Client: My target is a bacterial BrnT family toxin: MATWDEAKRRRNIKDHGLDFAGCEAIWDNFTITREDIRHAYGEKRLVTFGILEGDAVVMVHTERRAGPHIISLRKAEKHEARYYFKVAKDYFK

The starting nanobody is: QLQLVESGGGLVQAGGSMRLSCAASRNVRHYVVGWHRQAPGKQRELVAKIWLDLTRYADSVKGRFTISRDNTKNTVYLQMNSLKVEDTAVYYCAAWLMNTTETYWGQGTQVTVSS

Here is the predicted structure of the unmutated complex.
Amino acid sequence: MATWDEAKRRRNIKDHGLDFAGCEAIWDNFTITREDIRHAYGEKRLVTFGILEGDAVVMVHTERRAGPHIISLRKAEKHEARYYFKVAKDYFK
Amino acid sequence: QLQLVESGGGLVQAGGSMRLSCAASRNVRHYVVGWHRQAPGKQRELVAKIWLDLTRYADSVKGRFTISRDNTKNTVYLQMNSLKVEDTAVYYCAAWLMNTTETYWGQGTQVTVSS
């Protein structure tokens, strides 16, 4: 079950036009998850590339006991979408 | 609930062409959409599938069939060229998400290839 900070959810809608509500659907399709090495301290942050509503997206989250805790959600940049699609092509056999 | 409706089937001579349509009740861009077929006495088999802009085909139809989509119409197509008598079957449209077990099926459309 995904969780989030409600203030961050509202900020994400304002800044990126995407709502954390319903973001768990990202895991209904192929995802690429890697550790966010830019984050120096605190909880380990993960970056997940995936699909929401047919668009490539990038989600930053942490792992918690109840499930993923969502920090941010944005549309993928062009080079990120190309990366996702290239990897997904080899997975989609 | 997602509903799928096939159309475009019928009778065609061997060597001919036909285009099947699968109209979805809502946007299916993030679904895998596939065409399956079932000939009499045979098991249902996947013929072609599309996910986003990626396509895959069964060996028996490669080079003859093309799957495509029009996202503005929520419709997936199967263009069938160089049809053979062995292509005779009921063709089913199906949609599923990669990591779920739920599959939505259409009612099917008959394709009959005569010699």

Where do they meet?

Consultant: The target site spans Trp27 to Phe30, strand residues Ile51 and Leu52 with the adjoining Glu53–Gly54 loop, and a helix bearing Tyr84, Phe85, Ala88 and Lys89, followed by Phe92 and Lys93. Numbering is sequential along each chain, not an antibody scheme. All structures and binding changes here are computed, not measured.

Client: Any binding penalty from Leu52Val, in the binder's CDR2?

Consultant: None; it's a predicted bonus. Leucine rests against target Ile51, whereas valine meets target Phe85, and binder Trp51 gains contact with both. The shorter side chain may let its neighbor settle in. This becomes the working design.

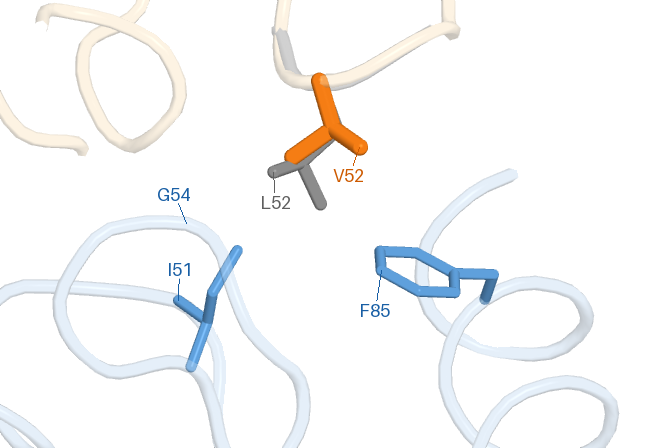
Leu52Val beside target Ile51, Gly54 and Phe85, with the old side chain gray, the new one orange and target residues blue. Only one of the repeated predictions is pictured each time, with dashes for its possible hydrogen bonds; the discussion ignores those that don't recur across predictions.

Client: Tighter or looser binding after Ile50Met+Leu97Ile?

Consultant: Much looser, by prediction. Binder Ile50 in CDR2 only grazes target Phe92, while Leu97 in CDR3 lies against target Asp28. The variant can't be placed reliably, and neither substitution can be blamed individually.

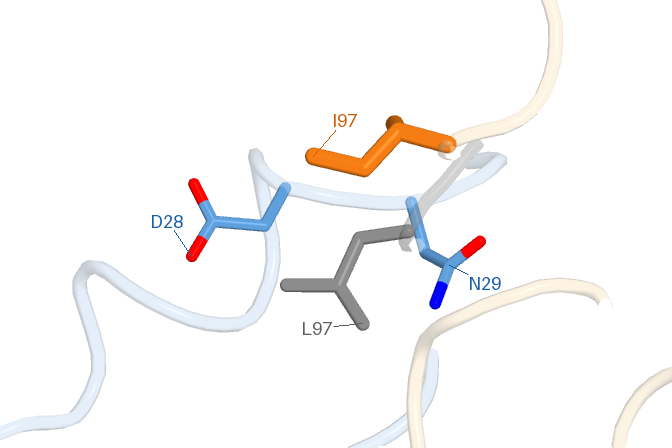
Leu97Ile with target Asp28 and Asn29.

Client: Does Met98Val make the association less stable?

Consultant: Yes, the modelled association is far less stable. This CDR3 methionine makes a backbone-to-backbone hydrogen bond with target Asp28 and nestles against target Phe30, Tyr91 and Phe92. No dependable pose emerges with valine, which may be too short to reach those rings.

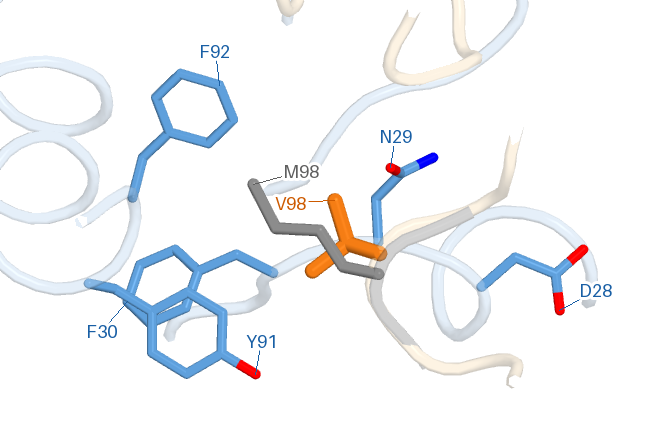
Met98Val with target Asp28, Phe30, Tyr91 and Phe92.

Client: Does His30Lys, in CDR1, cost any binding?

Consultant: No cost is predicted, and no bonus either. The backbone hydrogen bond to target Asn29 persists, and lysine adds a salt bridge to target Glu53. However, binder Trp51 loses its hydrogen bond to target Asn29 and its contact with target Phe85, perhaps offsetting the gain. Histidine stays.

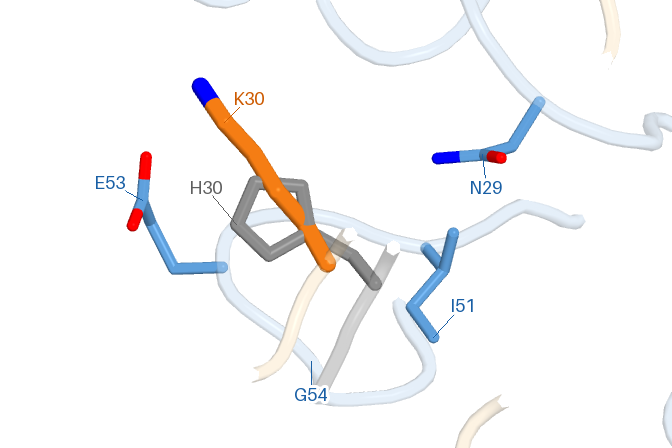
His30Lys with target Asn29, Ile51, Glu53 and Gly54.

Client: Is binding tighter or looser with Met98Arg?

Consultant: Far looser in the prediction, with no trustworthy pose. Arginine has length, but its charged tip probably suits the target's aromatic patch less well than nonpolar methionine does.

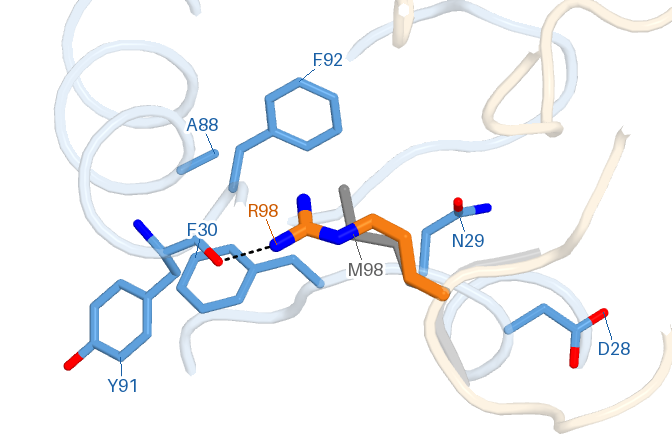
Met98Arg with target Asp28, Phe30, Tyr91 and Phe92.

Client: Does Leu54Asp destabilize the complex?

Consultant: Yes, predicted stability falls sharply. This CDR2 leucine leans on target Lys89 and Phe92. The variant's placement is uncertain, but burying a carboxylate beside a phenyl ring is likely costly, even with a lysine nearby.

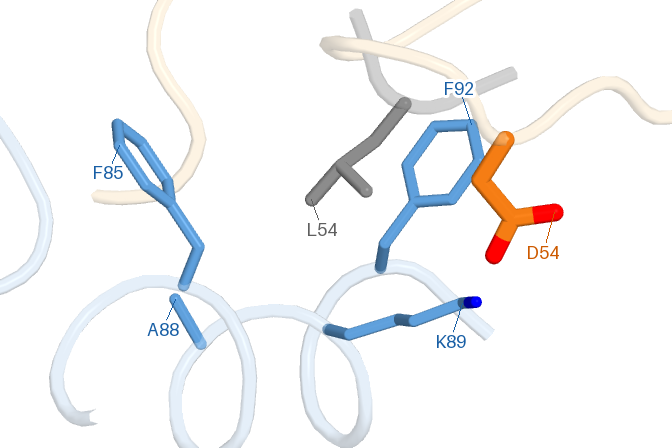
Leu54Asp with target Phe85, Ala88, Lys89 and Phe92.

Client: Any penalty from Leu97Tyr?

Consultant: Yes, a large predicted one. Leucine sits against target Asp28, and tyrosine's ring may be too bulky there, though there is no reliable structure to confirm it.

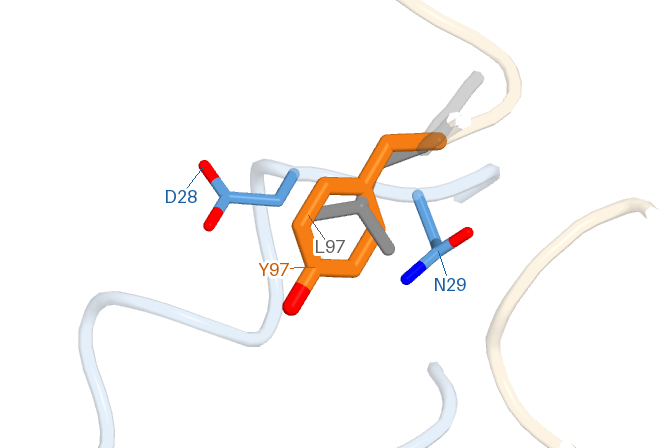
Leu97Tyr with target Asp28 and Asn29.

Client: Tighter or looser after His30Arg+Lys49Trp?

Consultant: Much looser, as computed. Binder His30 hydrogen-bonds through its backbone to target Asn29, while Lys49 in CDR2 touches target Phe92 and bonds to the target's Lys93 backbone. Tryptophan might disrupt that arrangement, but with paired substitutions and no clear pose, the cause stays open.

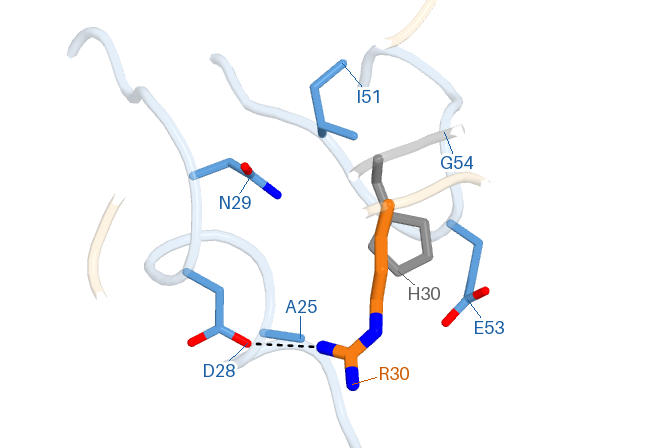
His30Arg with target Asp28, Asn29, Glu53 and Gly54.

Client: Is the association less stable with Met98Lys?

Consultant: Yes, it's expected to be far less stable, and the binding geometry is unresolved. Lysine is flexible and unbranched like methionine, which suggests that charge is the trouble beside target Phe30, Tyr91 and Phe92.

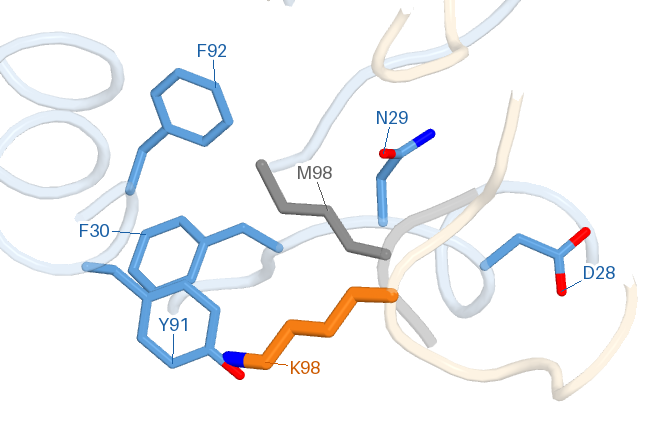
Met98Lys laid onto the earlier design's pose, with target Phe30, Tyr91 and Phe92.

Client: Is there a binding penalty for His30Ser?

Consultant: None; it's a large predicted bonus. Serine keeps the backbone bond to target Asn29 and adds hydrogen bonds to the backbone of target Glu53 and Gly54. Binder Arg29 shifts from target Gly54 to Glu53, while binder Met98 and Asn99 gain contacts with target Asn29. A small hydroxyl side chain seems to fit this loop more closely than histidine or lysine. Serine joins Val52 in the working design.

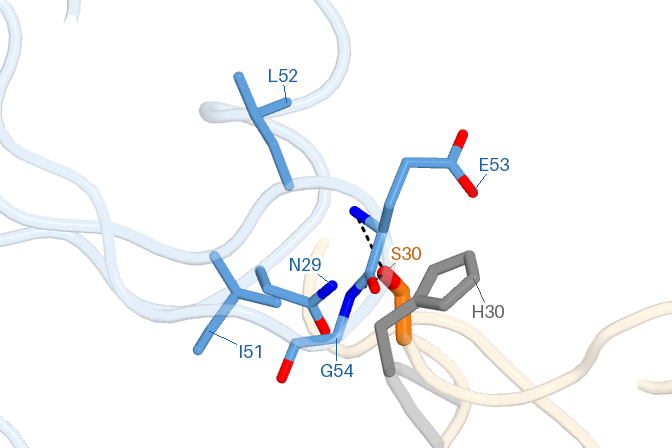
His30Ser with target Asn29, Leu52, Glu53 and Gly54.

Client: Does Arg29Lys+Asp53Ile tighten or loosen binding?

Consultant: It tightens predicted binding. In CDR1, lysine rests against target Glu53, where arginine bonds to the backbone. In CDR2, aspartate has no consistent partner, whereas isoleucine meets target Phe85. Binder Leu54 also reaches that ring, though binder Trp51 loses touch with target Ala88. Better nonpolar coverage of the helix is a plausible reason, but neither substitution appears alone. Both enter the working design.

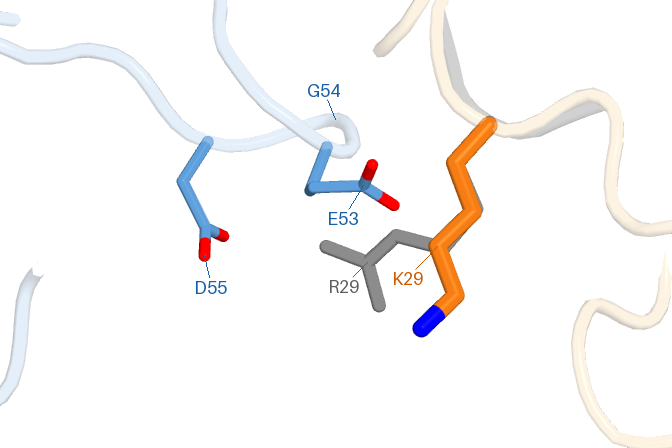
Arg29Lys with target Glu53, Gly54 and Asp55.

Client: Does Asn99Phe, in CDR3, make the complex less stable?

Consultant: Yes, modelled stability drops. Phenylalanine retains the backbone pairing with target Asp28 and adds contact with target Phe30, but gives up asparagine's hydrogen bonds to the backbone of target Trp27 and Asn29. Those bonds appear to be worth more than the extra packing.

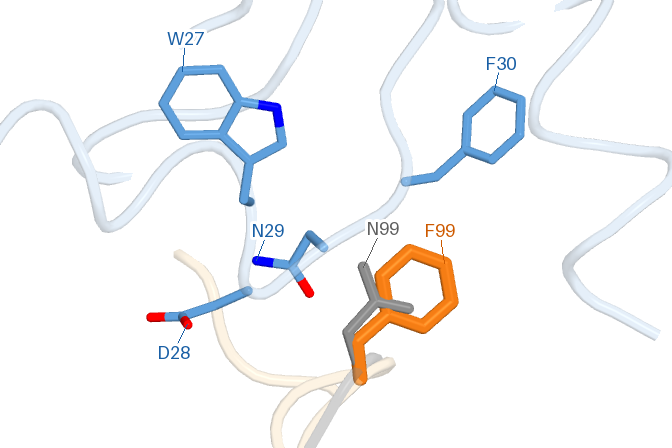
Asn99Phe with target Trp27, Asp28, Asn29 and Phe30.

Client: Any binding cost to Trp51Asn?

Consultant: Yes, a heavy one is predicted. This CDR2 tryptophan hydrogen-bonds to target Asn29 and spans target Ile51, Tyr84 and Phe92. Asparagine yields no convincing pose; it can donate a hydrogen bond, but presumably can't bridge those surfaces.

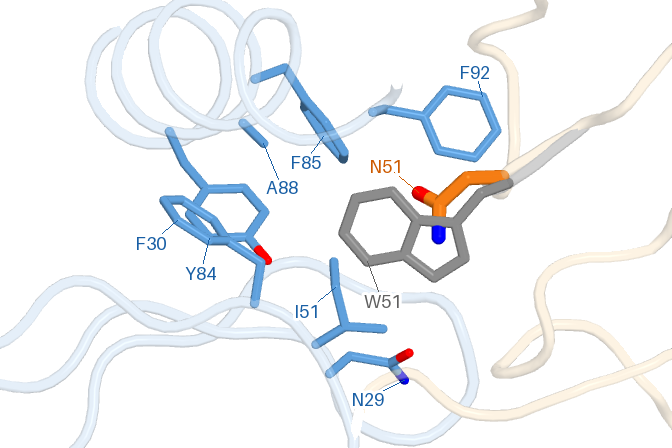
Trp51Asn laid onto the earlier design's pose, with target Asn29, Ile51, Tyr84 and Phe92.

Client: Tighter or looser with Leu97Asn?

Consultant: Neither, really, in the prediction. Asparagine preserves the contact with target Asp28 and hydrogen-bonds to target Asn29, while binder Trp51 loses its own bond to that residue. It looks like an even trade, and leucine stays.

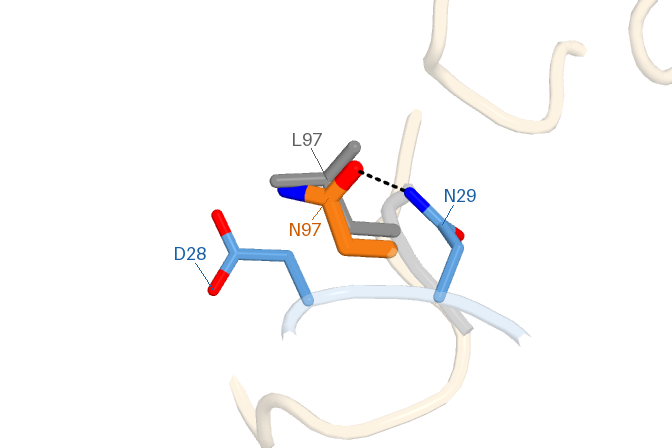
Leu97Asn with target Asp28 and Asn29.

Client: Does Trp51Ala weaken the association?

Consultant: Yes, the computed association is far weaker, with no settled pose. A methyl group offers neither the indole's hydrogen bond nor its broad face, probably leaving a gap between the target's strand and helix.

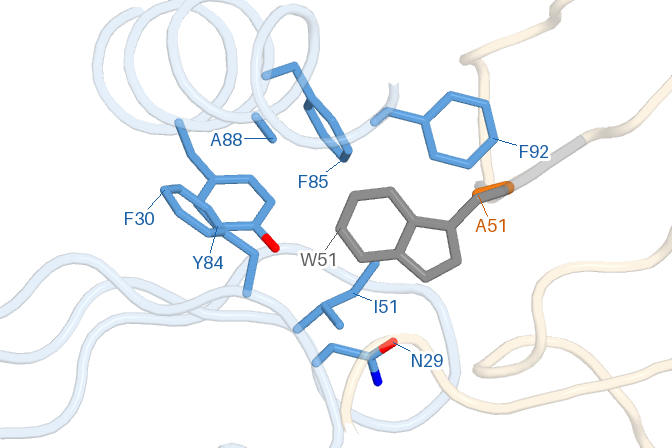
Trp51Ala laid onto the earlier design's pose, with target Asn29, Ile51, Tyr84 and Phe92.

Client: Any penalty from Arg56Asp, in CDR2?

Consultant: None predicted, and no bonus either. Arginine's hydrogen bonds to the backbone of target Lys89 and Phe92 disappear, while aspartate lies against target Phe92 and Lys93. Binder Lys49 moves its bond from the target's Lys93 backbone to that of Phe92, and binder Trp51 loses its bond to target Asn29. The contacts don't explain why these losses are tolerated. Arginine stays.

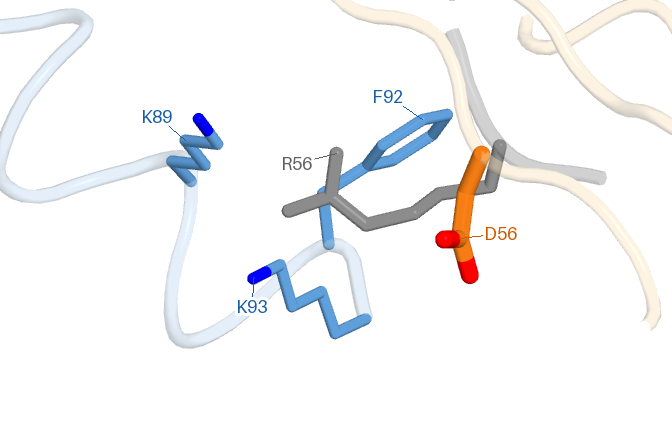
Arg56Asp with target Lys89, Phe92 and Lys93.

Client: Which design ranks best overall?

Consultant: The one carrying Arg29Lys+His30Ser+Leu52Val+Asp53Ile. It has a confidently modelled interface and is predicted to bind far better than the start. Its sequence is: QLQLVESGGGLVQAGGSMRLSCAASRNVKSYVVGWHRQAPGKQRELVAKIWVILTRYADSVKGRFTISRDNTKNTVYLQMNSLKVEDTAVYYCAAWLMNTTETYWGQGTQVTVSS

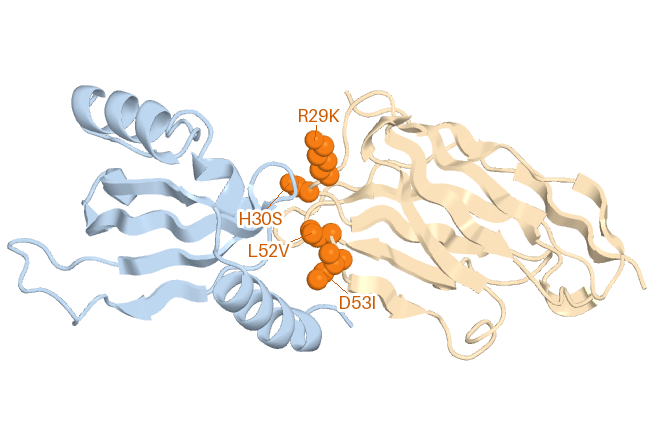
The whole final complex, with the target pale blue, the binder pale orange and side chains that differ from the start as orange spheres.

Client: So what does this target want from a binder?

Consultant: The predictions favor nonpolar packing around its aromatic residues. Binder Trp51 supplies a broad ring between strand and helix, Leu54 covers target Phe85 and Phe92, and Met98 extends an uncharged, flexible chain toward target Phe30 and Phe92. Valine is preferred to leucine at binder position 52, while binder Ile53 and Lys29 are supported only as a pair.

They also favor compact polar side chains that hydrogen-bond to the target's backbone: binder Ser30 at target Glu53 and Gly54, and binder Asn99 at target Trp27 and Asn29.

On the binder, they tolerate aspartate at 56 and asparagine at 97. They argue against shrinking Trp51, putting aspartate at 54, shortening or adding positive charge to Met98, and placing aromatic rings at 97 or 99.